# Side-chain changes in a minibinder against Escherichia coli Hcp

The target is Hcp, the type VI secretion system tube protein of Escherichia coli.

Target sequence: MGNRWQSGHENEIFTFSLANSITNTGLGSQLQGITFCKLIDKSTPLLINSINNNEQLFMEFDFYRINRFGRWEKYYYIQLRGAFLSAIHHQIIENQLDTETITVSYEFILCQHLIANTEFSYLVGTP

Starting binder sequence: GLIEIIIIRIGSFLIQIDIYKDDDSGSYTVIVKVYDDDDDDEPVEVKTIEIDEDESVPVTVFFNGDDNYRFTVIFFVTDDELNVIVAIVSQ

Modelled complex:
Amino acid sequence: MGNRWQSGHENEIFTFSLANSITNTGLGSQLQGITFCKLIDKSTPLLINSINNNEQLFMEFDFYRINRFGRWEKYYYIQLRGAFLSAIHHQIIENQLDTETITVSYEFILCQHLIANTEFSYLVGTP
Amino acid sequence: GLIEIIIIRIGSFLIQIDIYKDDDSGSYTVIVKVYDDDDDDEPVEVKTIEIDEDESVPVTVFFNGDDNYRFTVIFFVTDDELNVIVAIVSQ
Repeated sequence: MGNRWQSGHENEIFTFSLANSITNTGLGSQLQGITFCKLIDKSTPLLINSINNNEQLFMEFDFYRINRFGRWEKYYYIQLRGAFLSAIHHQIIENQLDTETITVSYEFILCQHLIANTEFSYLVGTP
Repeated sequence: GLIEIIIIRIGSFLIQIDIYKDDDSGSYTVIVKVYDDDDDDEPVEVKTIEIDEDESVPVTVFFNGDDNYRFTVIFFVTDDELNVIVAIVSQ
């Protein structure tokens, strides 16, 4: 891990992240939502409008990578049903890329690892 | 050269993602073409993206699609390997 990808752009370090959290608090399962970070772009006003209108969405995330044999594979999949964009946070800071963090709540989530053939699904409000 | 073609159908749209890797530099060139089923001969959108092998910033491309579908393609590099996430939003 050299300094090459950070040279001359220290204040522009940005890593795409998608985080999902499901926690058992001893009172039952808790929907923690999915948070992801992206650059502000032409979609941003549409996302704000979706939040303002409490728009119900169906969302899918397809994850692709080049495997160790040099072949392209779809390896992970997330599906959200009854999804709502619940928050958007703009980070507009001098000498940094303009980013936004988006929070998605959902009623149902399916996660699949397509290479390992393992999966998890959860309907919010069930034990 | 060309290392992969990803083809995805979203409603009436077909999305073709052509991924090229320059073996000397290790950089990627990605061409995203969006076709509408009603106009199969020419894409309705074409976007070309250059991604350095050591790129630390994800590259995102948003397509408004139609009233029923919006999608975003996200490119990022980890451990010198290109990764792609396709986020599809429908109502």

All structures and binding effects described here are computed rather than measured.

## I74F and V86I

The first candidate combines I74F and V86I and is predicted to weaken binding relative to the starting design, which serves as the reference. There, binder I74 rests against target F16, while binder V86 forms backbone hydrogen bonds with target D62 and touches Y64. Both replacements add bulk, but the candidate's placement is too uncertain to establish crowding.

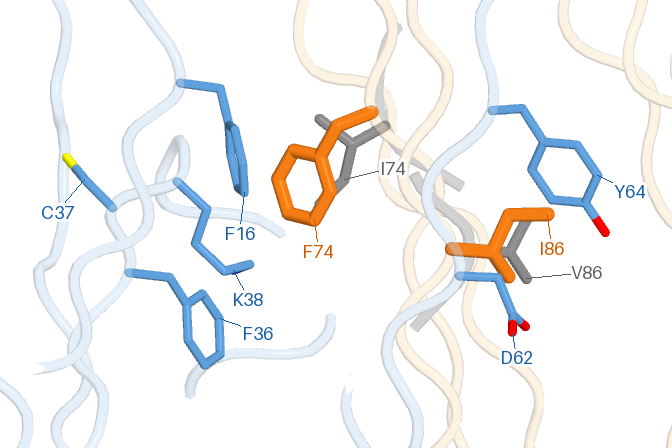
I74F and V86I near target F16, F36, D62 and Y64, with old side chains gray, new ones orange and target residues blue. The close-ups each come from a single predicted structure, whose polar contacts are dashed; the description keeps to bonds found in a majority of the models.

## F62V and Q91R

Together, F62V and Q91R are expected to reduce affinity. In the reference, binder F62 covers target K42, S43 and L46, and binder Q91 hydrogen-bonds to target E55. Valine offers less packing surface, although no reliable pose shows which change matters.

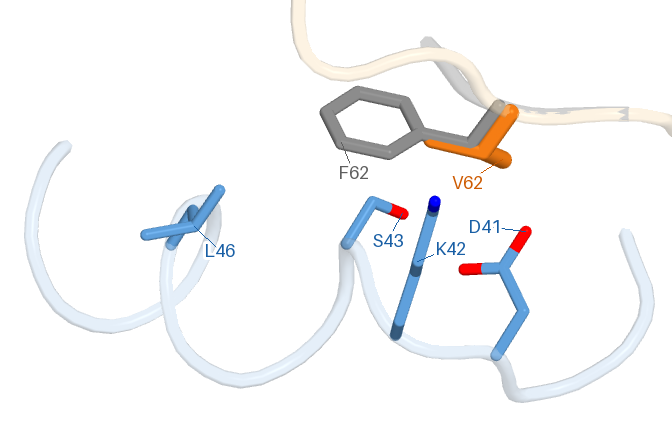
F62V overlaid on the reference pose, beside target K42, S43 and L46.

## S90L

S90L is predicted to weaken binding greatly. Binder S90 pairs with target F58 through backbone atoms, which leucine retains. The new complex is poorly defined, and the contacts leave the loss unexplained.

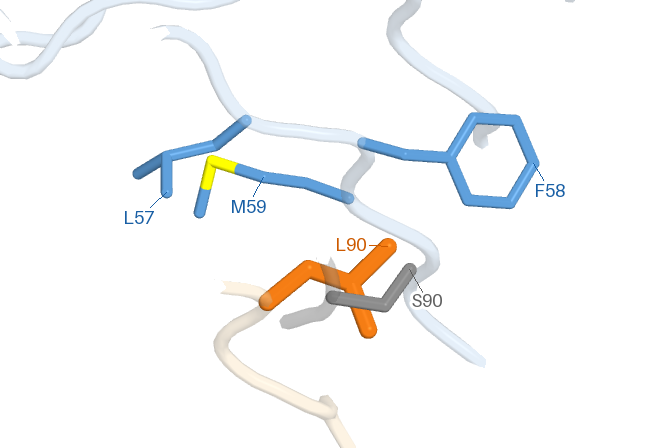
S90L overlaid on the reference pose, beside target L57, F58 and M59.

## D54L and P58W

Reduced affinity is expected from D54L with P58W. Binder loop residue D54 forms a salt bridge with target R4, and binder P58 lies against target F14, T15 and F16. Leucine removes the charge and tryptophan replaces a compact, rigid residue, but no dependable pose separates these effects.

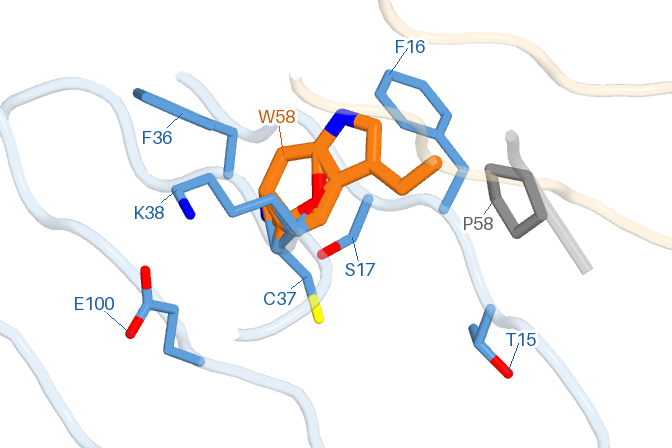
P58W near target T15, F16, F36 and K38.

## S90R

On its own, S90R is predicted to weaken binding. The original serine hydrogen-bonds to the backbone of target F58, and the candidate cannot be placed well enough to tell whether that pairing survives.

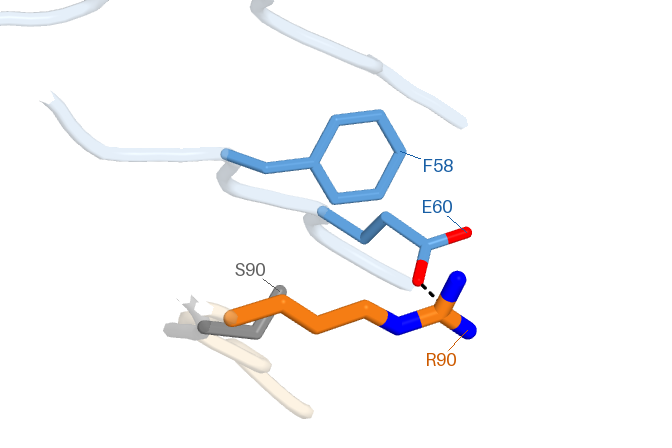
S90R beside target F58 and E60.

## S56A and P58F

The pair S56A and P58F is expected to reduce affinity. Binder S56 only grazes target F14 and T15, whereas binder P58 sits against both and F16. The new arrangement is unresolved, but this result and the P58W candidate suggest that a large aromatic may suit the loop poorly.

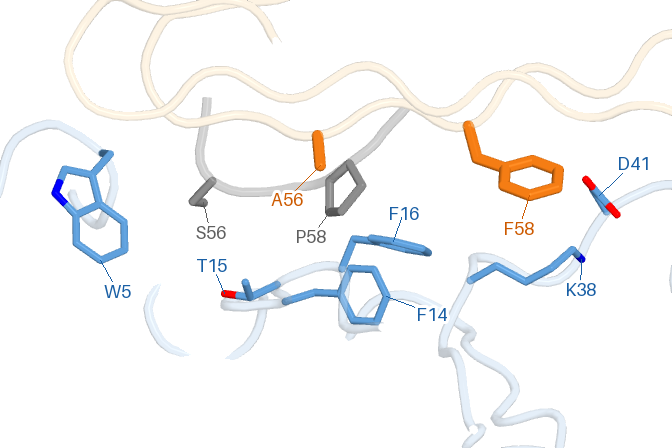
S56A and P58F overlaid on the reference pose, near target F14, T15 and F16.

## A87I and Q91R

A87I with Q91R is predicted to strengthen binding. In the binder's last strand, A87 touches target F61, and isoleucine reaches F36 as well. At the binder's C-terminus, R91 turns a hydrogen bond with target E55 into a salt bridge. Fuller hydrophobic packing and complementary charge may both contribute, and this candidate becomes the reference.

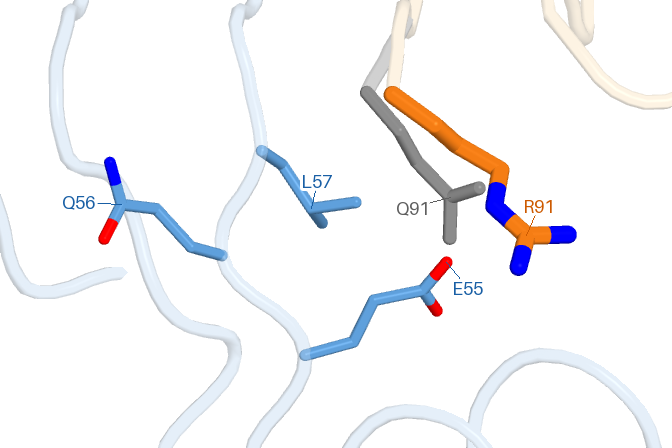
Q91R beside target E55, Q56 and L57.

## V57D and V86I

Combining V57D and V86I is expected to reduce affinity. Binder position 57 still touches target L97, and binder I86 keeps the valine's contacts with target D62 and Y64. Placing a carboxylate against leucine may be costly, even though binder P58 gains contact with target L39.

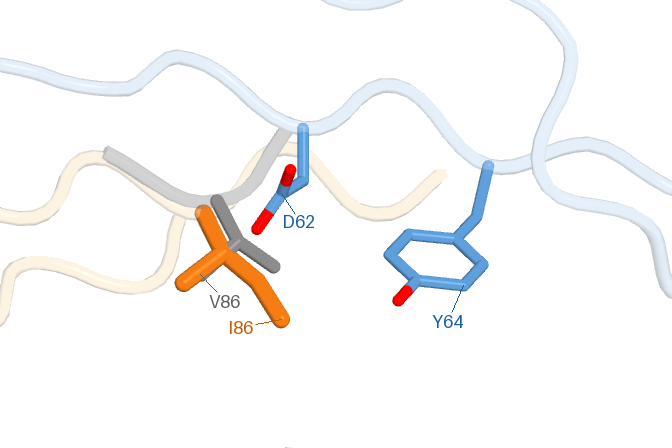
V86I beside target D62 and Y64.

## E4F and I88F

A large reduction in affinity is expected for E4F with I88F. In the reference, E4 in the binder's first strand leans on target W72, and binder I88 pairs with the backbone of target E60. Either new ring might be hard to accommodate, but the pose is too uncertain to say.

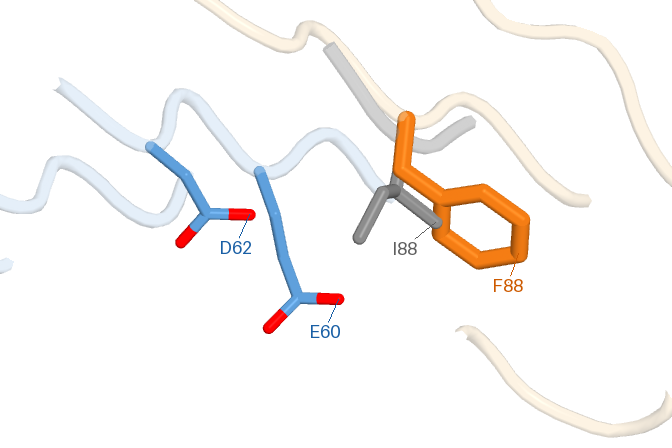
I88F beside target E60 and D62.

## E4A and S90R

E4A with S90R is expected to enhance affinity. Binder A4 touches target I66 in addition to W72, and binder R90 adds packing against target F58 while keeping the backbone pairing. Binder R91 shifts its packing from target E55 to L57, and binder E45 loses a salt bridge with target K42.

S90R alone was unfavorable in the starting design, so the gain may come from E4A or depend on the changes already adopted. This candidate is the new reference.

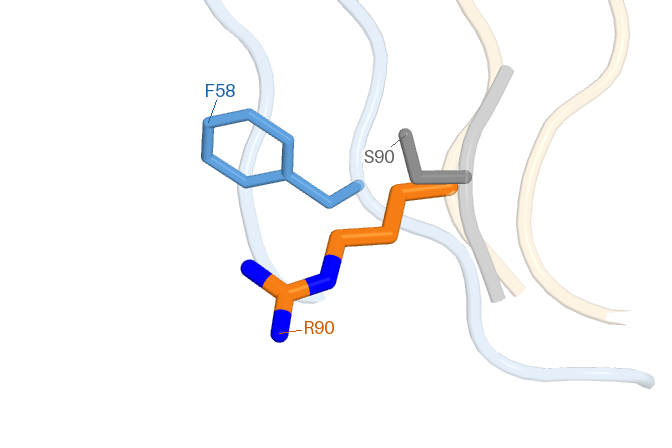
S90R beside target F58.

## I8K and F62V

I8K together with F62V is predicted to weaken binding. Binder position 8 trades packing on target Y64 for a salt bridge with D62, but its charge also approaches target K74. Binder V62 touches target D41 and K42 and makes a backbone hydrogen bond to the latter, while giving up S43 and L46. Binder I87 also loses target F36. The polar gains apparently fail to offset the lost packing.

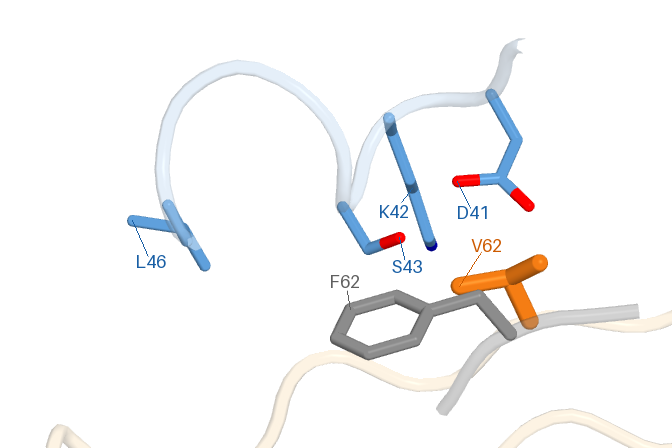
F62V near target D41, K42, S43 and L46.

## D54G and V84L

With D54G and V84L, binding is predicted to weaken sharply. Binder position 54 has no persistent target contact before or after. Binder L84 preserves the backbone pairing and packing with target Y64 and adds W72, while packing on target L57, E60 and L97 is lost elsewhere. Glycine may loosen the loop or leucine may shift the strand, but neither explanation is isolated.

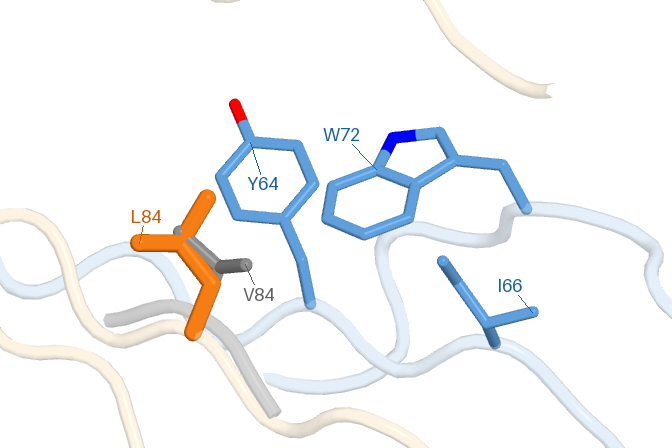
V84L near target Y64, I66 and W72.

## I88K

I88K is expected to leave affinity essentially unchanged. The lysine keeps the isoleucine's backbone pairing and packing with target E60 and adds salt bridges to E60 and D62. The cost of removing water from these charges, or lost packing on target Y64 and L46, may cancel the benefit. The reference keeps I88.

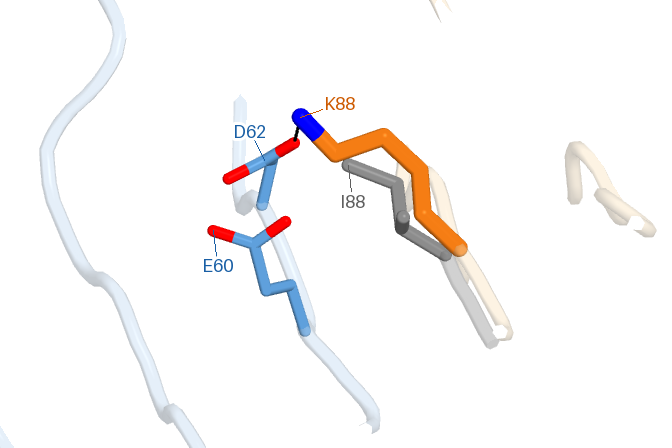
I88K beside target E60 and D62.

## I19K and F62M

The candidate carrying I19K and F62M is expected to reduce affinity substantially. In the reference, I19 in the binder's second strand contacts target I66, and binder F62 lies over target K42, S43 and L46. Introducing a charge at a hydrophobic contact and removing the ring could each hurt, though no credible pose confirms this.

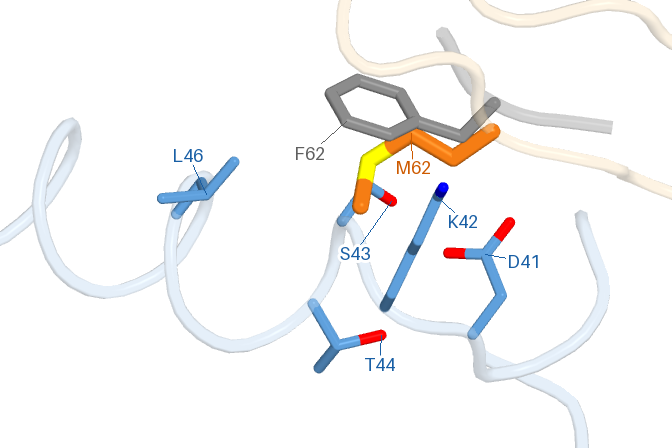
F62M overlaid on the reference pose, near target K42, S43 and L46.

## S56L

S56L is predicted to strengthen binding. This binder loop position barely meets the target, brushing W5 as serine and F14 as leucine. Farther away, binder I3 gains contact with target G70 and binder E81 with target I66. Local contacts do not explain the gain, which may be indirect. The candidate becomes the reference.

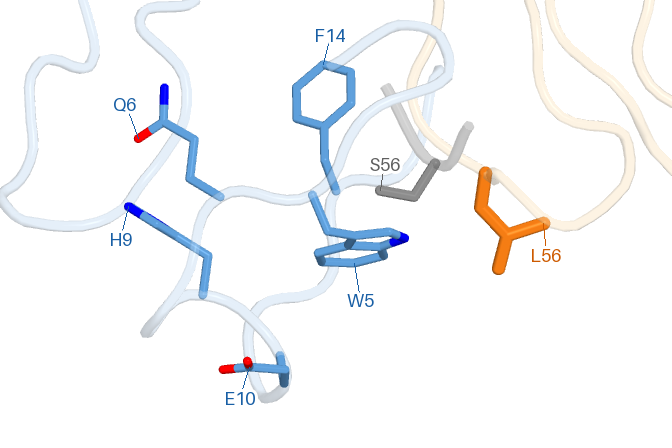
S56L near target W5 and F14.

## F76N and V86I

Much weaker binding is predicted for F76N with V86I. Binder F76 packs against target F16, whereas asparagine only skims T15 and F16. Binder I86 again keeps its contacts with target D62 and Y64, but binder I3, I19 and E81 lose packing on target G70 or I66. Removing the aromatic contact is a plausible cause, although every candidate containing V86I has also been unfavorable.

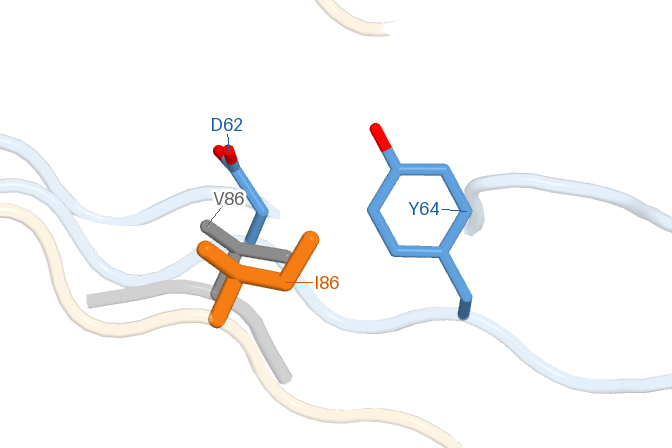
V86I next to target D62 and Y64.

## A4I and E50S

A4I with E50S is expected to reduce affinity markedly. Binder A4 now only lightly touches target I66, G70 and W72, and isoleucine presses on W72. Binder position 50 makes no lasting target contact in either form. Binder I3, I19 and E81 lose packing on target G70, I66 and N67, respectively, suggesting that bulk at position 4 may displace this edge of the binder.

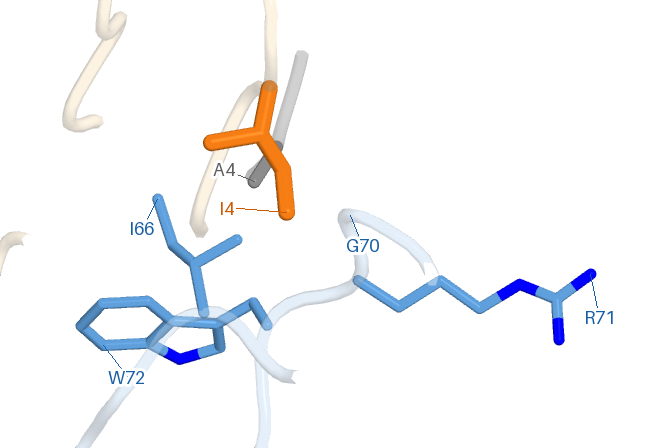
A4I near target I66, G70 and W72.

## T72I and I74F

T72I and I74F together are predicted to weaken binding considerably. Binder position 72 loses its faint contact with target K38, while binder F74 extends beyond target F16 to F36 and K38. Binder T60 loses target K38, I3 loses G70, and I19 moves from I66 to W72. The larger side chains may shift the binder's seating, so the reference is retained.

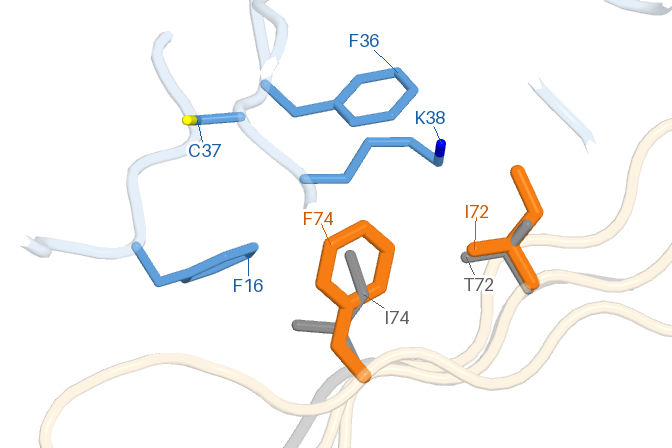
T72I and I74F near target F16, F36 and K38.

## The final design and what Hcp favors

The best design carries E4A, S56L, A87I, S90R and Q91R. It is predicted to bind much more strongly than the starting design, with a confidently modelled interface.

Final binder sequence: GLIAIIIIRIGSFLIQIDIYKDDDSGSYTVIVKVYDDDDDDEPVEVKTIEIDEDELVPVTVFFNGDDNYRFTVIFFVTDDELNVIVIIVRR

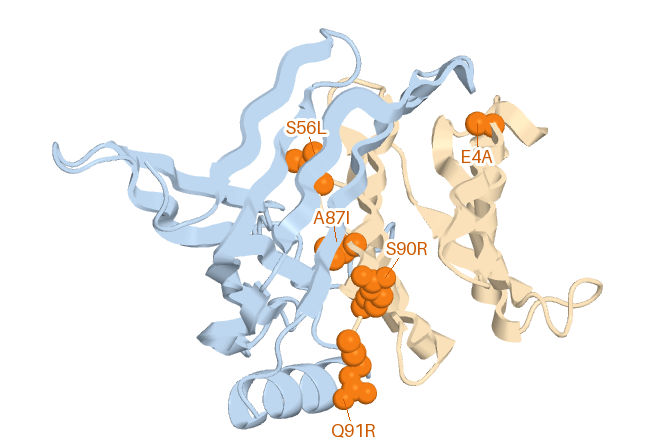
The final complex, with the target pale blue, the binder pale orange and side chains that differ from the start shown as orange spheres.

The predictions favor a binder strand that pairs with the target's backbone, joining binder L82, V84, V86, I88 and R90 to target I66, Y64, D62, E60 and F58, respectively. The intervening side chains are aliphatic: binder I85 meets target F16 and F63, I87 meets F36 and F61, and V89 meets L57 and M59. Arginine at binder position 91 complements target E55, whereas lysine at 88 brings no predicted net gain.

Around this strand, the models favor hydrophobic packing, with binder I6, I8 and I19 at the target patch formed by Y64, I66 and W72. Binder I74 and F76 cover target F16, and binder F62 covers target K42, S43 and L46. A small residue at binder position 4, proline at 58 and leucine at 56 are also favored.

The predictions discourage charged or polar replacements at binder positions 8, 19, 57 and 76, loss of the ring at 62, and extra bulk at 4, 58, 74, 84 and 86. These cautions come from paired changes and remain tentative for any single position. Leucine at 90 is strongly disfavored on its own in the starting design, while arginine there appears to depend on the surrounding sequence.